# Designing a minibinder for a Flavobacteriales Hsp90 activator homologue

The target is the Activator of Hsp90 ATPase homologue 1/2-like C-terminal domain-containing protein from a Flavobacteriales bacterium.

Target sequence: METVSSPVADREIVISRTMKAPRALAWKACTEAEHLDRWWGPNGFSNKTLGMDFRVGGQWKYTMTGPDGTVFPNLITYTEISPIDLLAYDHGDWDNPKWFQGSMSFTDAGEGTTVTIRLVFPTKAERDRTAEQYGAIEGGKQTLAKLDNYLRTLQTP

Starting binder: QKKYDIEEGAYFPYYIAYLLALDRRKRLIKELKNSKGDKKLRKELIEKIEETERKIVNYYNVLNQ

All structures and effects on binding here are a prediction model's presumably sensible guesses, and none has been measured.

## The leading loop and the first helix

Q: The first candidate changes the binder's G to W at position 9 and I to W at position 16. G9, in the leading loop, only grazes the target, while I16, in the first helix, rests on target W99. What do two tryptophans do?

A: Predicted affinity falls sharply, so the starting design remains the incumbent. W9 meets target G135, E138 and Q142, and W16 adds target F100. Extra contact evidently isn't enough; the rings may be too bulky, or the loop may need glycine's flexibility.

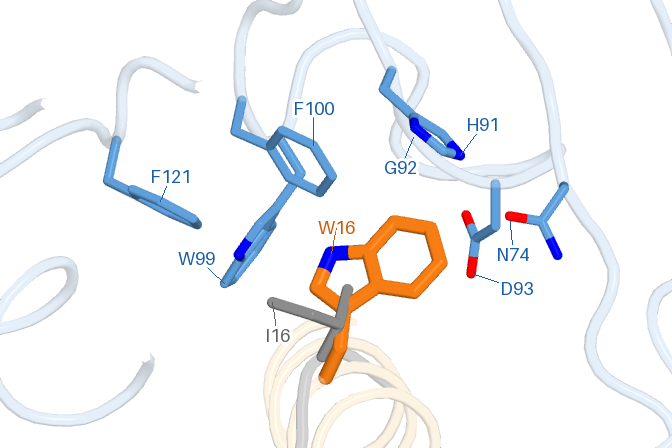
I to W at position 16 near target W99, F100 and F121, with the old side chain gray, the new one orange and target residues blue. In every panel, a dashed line is a polar contact in that particular model; the discussion ignores those that don't recur across predictions.

Q: Binder F12 sits against target L119, F121, T130 and A136, and binder L19 against target W99 and E126. What about F to V at position 12 with L to E at position 19?

A: This candidate is far inferior by the score, and no reliable pose emerges. Valine plausibly underfills a hydrophobic pocket, while glutamate may repel target E126.

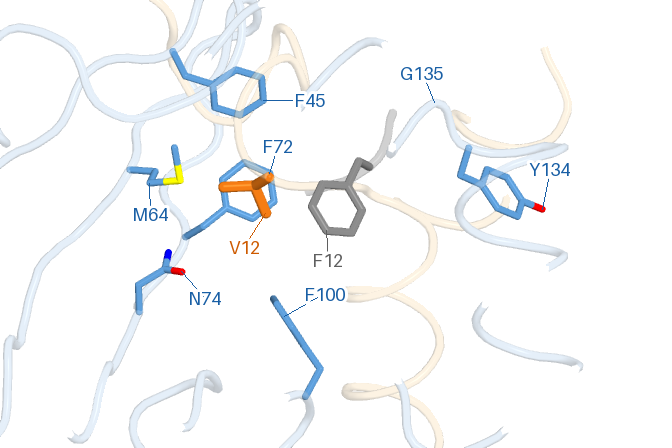
F to V at position 12, overlaid on the earlier pose near target F45, F100 and Y134.

Q: Next come E to W at position 7 and Y to L at position 59. E7 hydrogen-bonds to target N43 and Q142, and Y59, in the second helix, touches target F72. How does the pair fare?

A: Predicted affinity drops steeply. The binder cannot be placed with confidence, so blaming the lost hydrogen bonds or aromatic contact is guesswork.

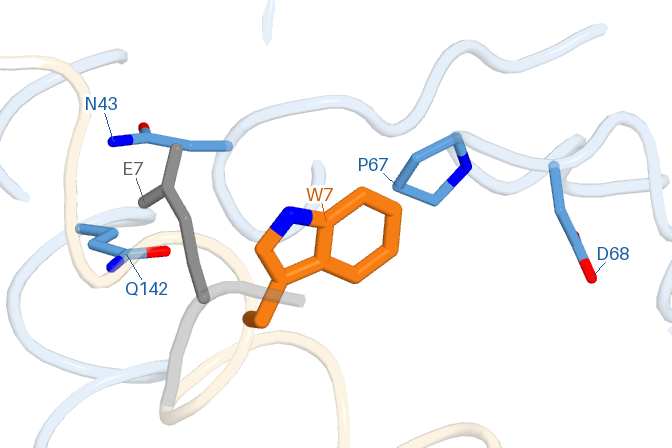
E to W at position 7, laid onto the earlier pose beside target N43 and Q142.

Q: Binder I6 has no steady partner, and binder L20 lies on target D93, N96 and W99. What follows from I to F at position 6 and L to M at position 20?

A: Predicted affinity rises, making this the incumbent. M20 keeps leucine's partners and adds target G92, while F6 finds no consistent contact. Binder I16 also gains target F100 and F121. Flexible methionine may let the helix settle better, though neither substitution is tested alone.

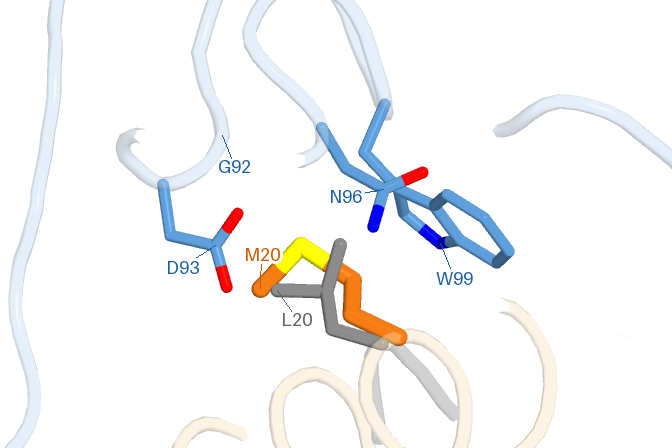
L to M at position 20 with target G92, D93, N96 and W99.

Q: What of A to D at position 17, L to F at position 19 and M to I at position 20? A17 touches target F72, while L19 and M20 share target W99.

A: The result is far inferior by the score and has no trustworthy pose. One likely cost is pressing a charged aspartate against an aromatic ring.

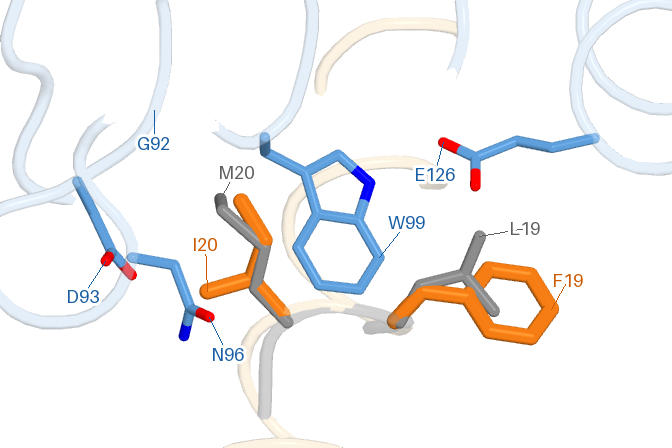
M to I at position 20 and L to F at position 19, on the earlier pose near target W99 and E126.

## Around target D68, F72 and D93

Q: This candidate has Y to W at position 11 and Y to F at positions 14 and 59. Y11 contacts target Y134, and Y59 now just brushes target T70 and F72. Y14 nestles among target F45, P67, T70 and F72 and hydrogen-bonds to D68. Are these aromatics interchangeable?

A: Predicted affinity falls. All three new rings touch the target, but F14 loses the bond to target D68 and the contact with P67, and W11 lacks a backbone bond to target Y134. The missing hydroxyl at position 14 is a reasonable suspect.

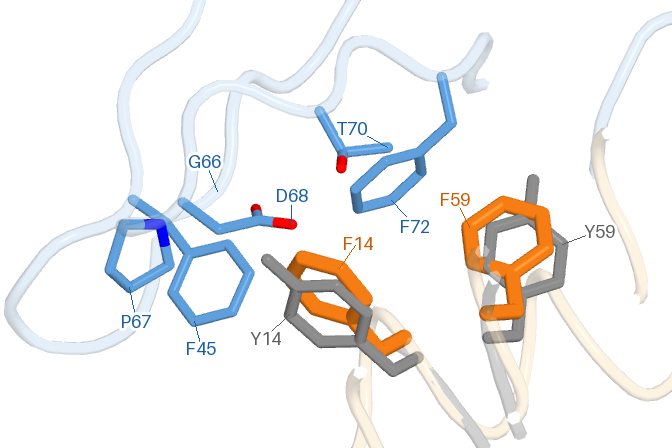
Y to F at positions 14 and 59 beside target D68, T70 and F72.

Q: Binder R24 forms a salt bridge with target D95, while binder Y14 and M20 reach target D68 and W99, respectively. What happens with Y to R at position 14, M to I at position 20 and R to L at position 24?

A: There is a large fall in predicted affinity, and the pose is uncertain. Removing an aromatic anchor and a salt bridge together probably costs too much.

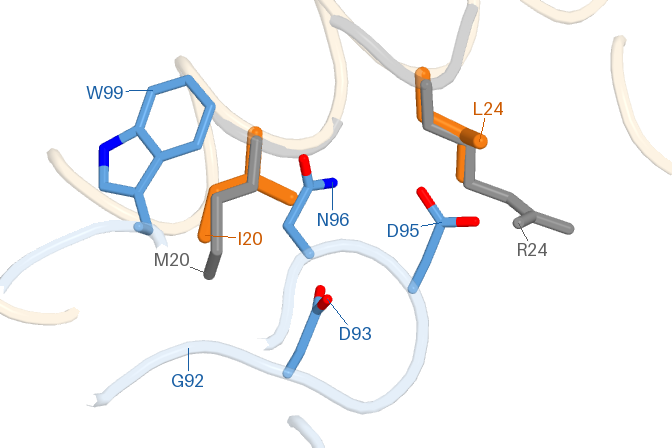
M to I at position 20 and R to L at position 24, on the earlier pose near target D93, D95 and W99.

Q: Binder K2 has no stable target contact, and binder A17 faces target F72. How do K to R at position 2 and A to I at position 17 perform?

A: The candidate is much inferior by the score. R2 stays unengaged and I17 still touches target F72, but the binder shifts, losing Y11's backbone bond to target Y134. Branched isoleucine may fit awkwardly at this close approach.

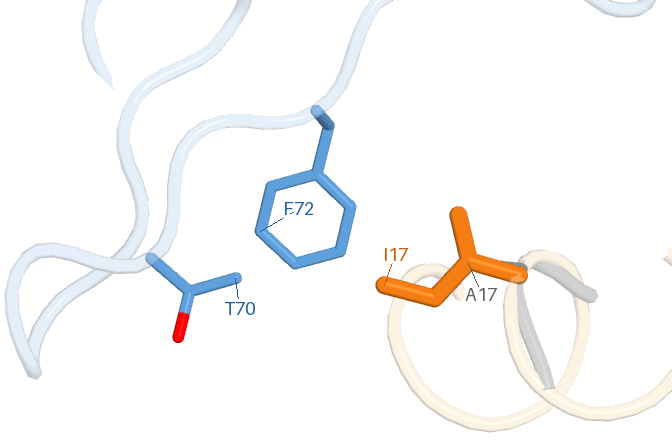
A to I at position 17 next to target T70 and F72.

Q: Consider F to Y at position 6, which lacks a steady partner, and M to K at position 20, which lies across target G92, D93, N96 and W99. What does added polarity do?

A: Predicted affinity goes down, even though Y6 hydrogen-bonds to target D68 and K20 forms a salt bridge with target D93. These bonds may not repay the cost of shedding water, and binder E8 also ends up near the like-charged target E138.

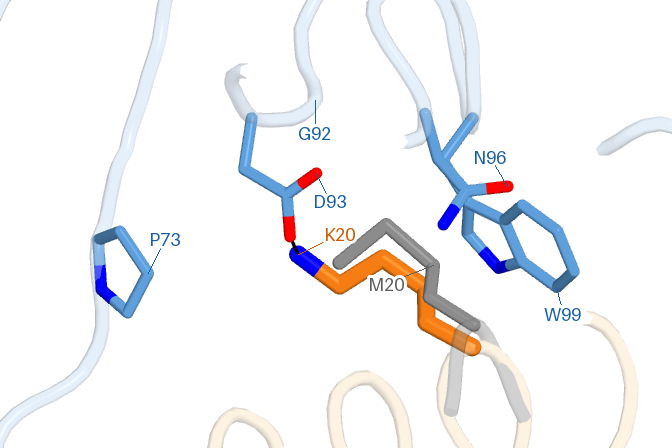
M to K at position 20 among target D93, N96 and W99.

Q: Binder A10 touches target P42, and binder Y14 occupies the patch around target D68 and F72. What about A to L at position 10 with Y to E at position 14?

A: Predicted affinity falls a long way, with no dependable pose. Glutamate would both remove the ring and bring a negative charge toward target D68, a likely mismatch.

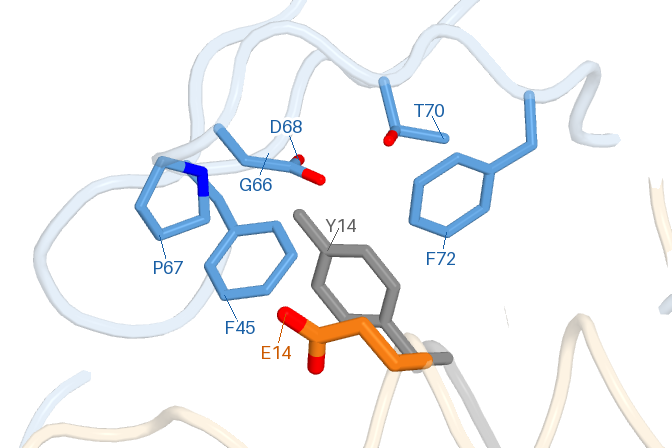
Y to E at position 14, overlaid on the earlier pose with target F45, D68 and F72.

## The loop and both helices

Q: The backbone of binder E8 hydrogen-bonds to target Q142, while binder N58 makes no lasting contact. What comes of E to P at position 8 and N to H at position 58?

A: This candidate is superior by the score and becomes the incumbent. H58 hydrogen-bonds to target D68 and T70, P8 only skims the surface, and binder F6 settles onto target P67 and D68. The gain could reflect the new bonds, a stiffer loop or less negative charge near target E138.

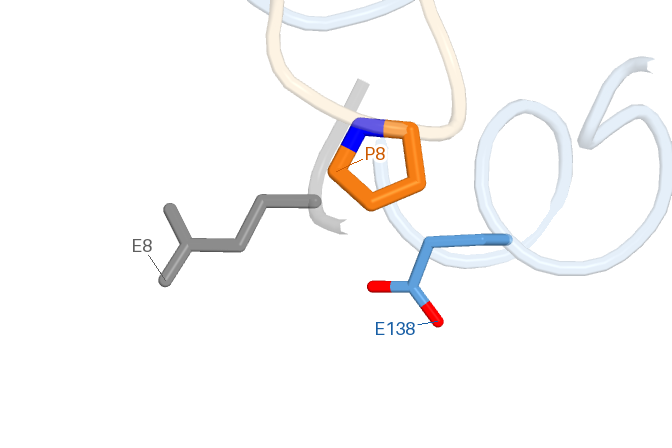
E to P at position 8 near target E138.

Q: Binder Y4 touches target D68, binder I16 meets target F100 and F121, and binder L63 leans on target Y134. How do Y to I at position 4, I to V at position 16 and L to H at position 63 fare?

A: Predicted affinity falls heavily. H63 gains a hydrogen bond to target Y134, but I4 hardly reaches target D68 and V16 loses target F121. Lost packing seems to outweigh the new bond.

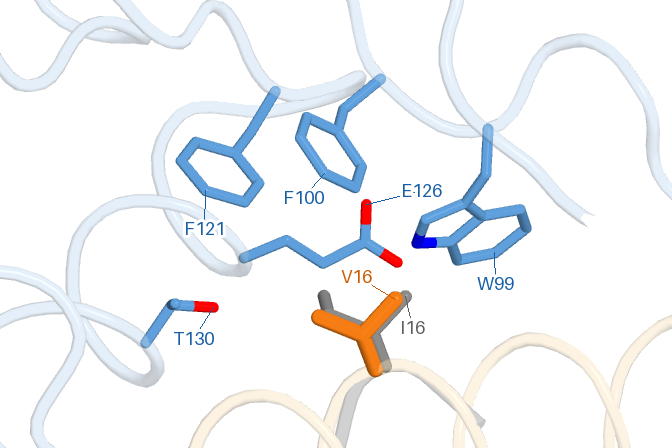
I to V at position 16 with target W99, F100 and F121.

## The pocket beside target Y134

Q: Here the substitutions are E to P at position 7, F to W at position 12 and P to V at position 13. E7 bonds to target N43 and Q142, F12 contacts target F121, T130 and A136, and P13 touches target F45. What is the effect?

A: Predicted affinity rises, and all three pass into the incumbent. P7 rests on target N43 and P67. W12 adds target F100, L119 and Y134 to its packing and keeps the backbone bond to Y134, while V13 adds target P42 and F72. Broader nonpolar contact is a plausible cause, but the credit cannot be divided.

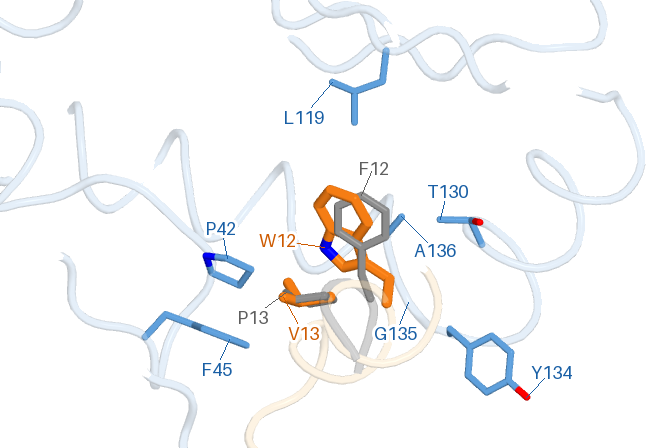
F to W at position 12 and P to V at position 13 near target P42, F45, L119 and Y134.

Q: Binder P8 scarcely meets target E138 and Q142, while binder W12 reaches target F100, L119 and F121. What about P to K at position 8 with W to F at position 12?

A: Predicted affinity is essentially unchanged, and the incumbent stays. K8 lies against target E138, and F12 gives up those three pocket contacts but touches target P42. Either lysine offsets a loss, or phenylalanine serves about as well as tryptophan.

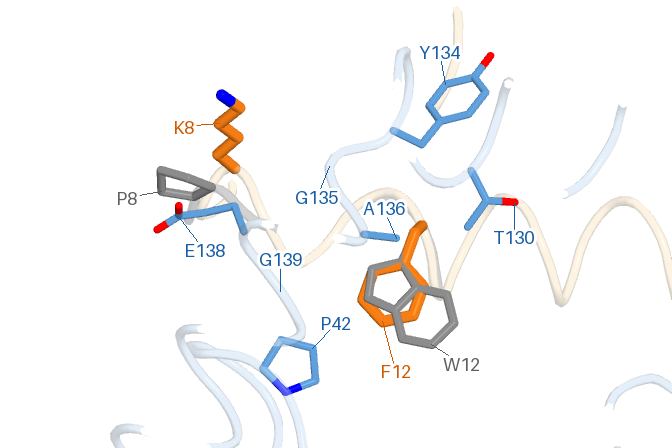
W to F at position 12 and P to K at position 8 with target P42, Y134 and E138.

## Across the helical face

Q: Binder Y14 spans target F45, P67, D68, T70 and F72, while binder D23 and L63 touch target W99 and Y134, respectively. What follows Y to L at position 14, D to T at position 23 and L to I at position 63?

A: By the score, the candidate is inferior. T23 and I63 keep the old partners, but L14 retains only target F72, which points to the missing tyrosine.

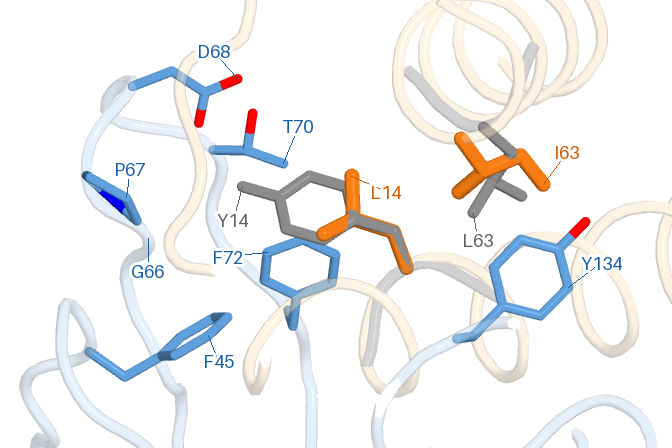
Y to L at position 14 and L to I at position 63 with target D68, F72 and Y134.

Q: What about L to M at position 19, R to N at position 27 and H to R at position 58? L19 contacts target W99 and E126, R27 grazes target D95 and N96, and H58 bonds to target D68 and T70.

A: Predicted affinity plunges. The binder adopts a different pose, with M19 over at target F45, P67 and D68 and neither N27 nor R58 steadily engaged. Losing histidine's bonds may contribute, but the contacts don't reveal what drives the move.

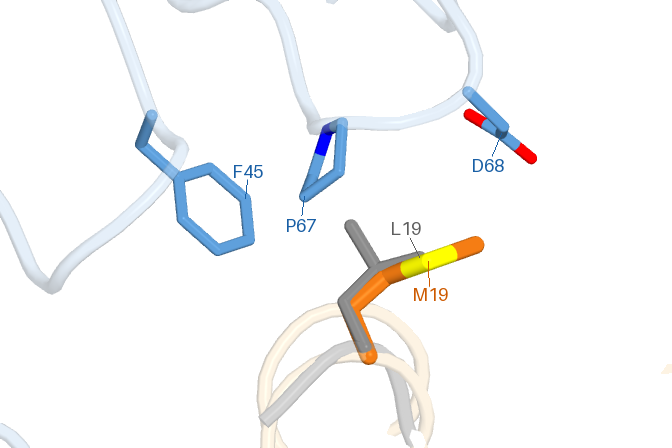
L to M at position 19 near target F45, P67 and D68, with the old binder laid onto the new pose.

Q: Binder Y4 now only brushes target D68, and binder A17 and Y59 both touch target F72. How do Y to S at position 4, A to Y at position 17 and Y to W at position 59 compare?

A: The combination is inferior by the score. S4 has no regular partner, yet Y17 hydrogen-bonds to target N74 and the backbone of P73, and W59 adds target T70. The contacts alone don't explain the decline.

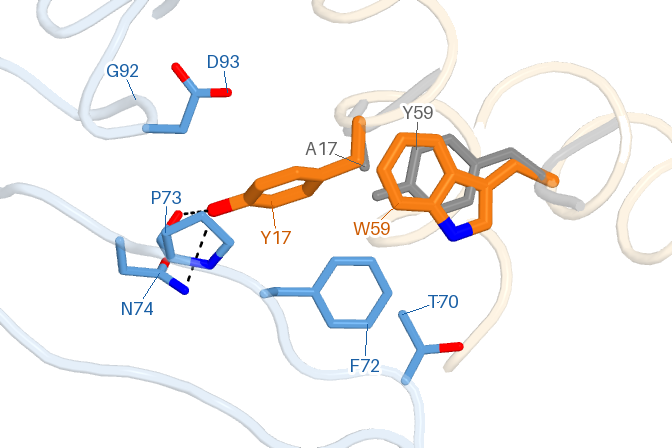
A to Y at position 17 and Y to W at position 59 beside target T70, F72, P73 and N74.

Q: Binder Y14 hydrogen-bonds to target D68, and binder Y15 lies along target R129, T130 and Y134. What do Y to W at position 14 and Y to Q at position 15 bring?

A: Predicted affinity falls. W14 keeps most of its patch but loses target D68, Q15 holds only target Y134, and binder W12 slips from target F100 and F121. A larger ring apparently cannot make up for these losses.

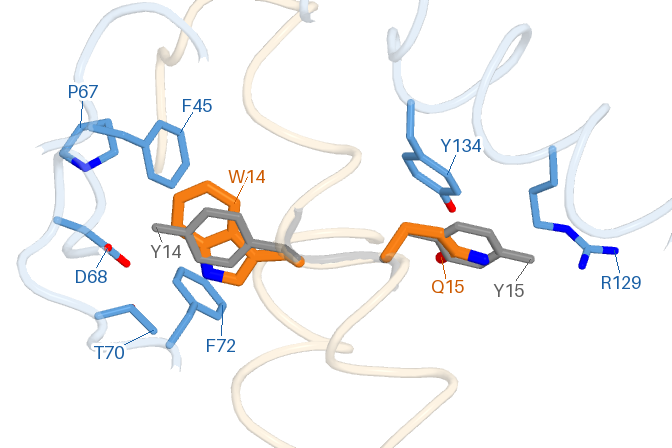
Y to W at position 14 and Y to Q at position 15 with target D68, F72, R129 and Y134.

## The whole interface

The best design is the thirteenth candidate, far superior to the start by the score and with a confidently predicted interface. Its new residues are F6, P7, P8, W12, V13, M20 and H58.

Final binder: QKKYDFPPGAYWVYYIAYLMALDRRKRLIKELKNSKGDKKLRKELIEKIEETERKIVHYYNVLNQ

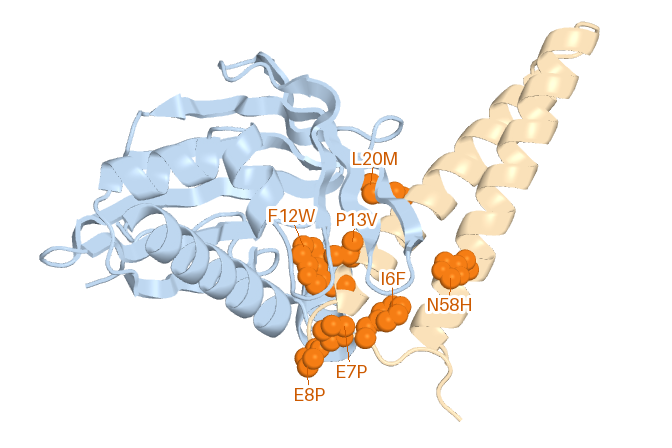
The final complex, with the target pale blue, the binder pale orange and side chains that differ from the start as orange spheres.

The predictions favor a largely aromatic and hydrophobic face on the first helix. Binder position 12 suits W or F in the pocket by target T130, Y134 and A136. Position 14 suits tyrosine, whose ring meets target F45 and F72 while its hydroxyl can bond to D68; every candidate replacing it does worse. Around these, the favored binder residues are V13 on target F45, Y15 along target R129, I16 against target F100 and F121, a small A17 at target F72, and L19 and M20 on target W99.

At the edges, the predictions favor a proline-rich loop near target N43 and P67, binder H58 bonding to target D68 and T70, and binder R24 pairing with target D93 and D95. They disfavor acidic residues at binder positions 14, 17 and 19, a small side chain at 12, and resizing 16 or 17. Because substitutions always come in groups, these preferences are inferences, and an added contact or hydrogen bond is no guarantee of higher predicted affinity.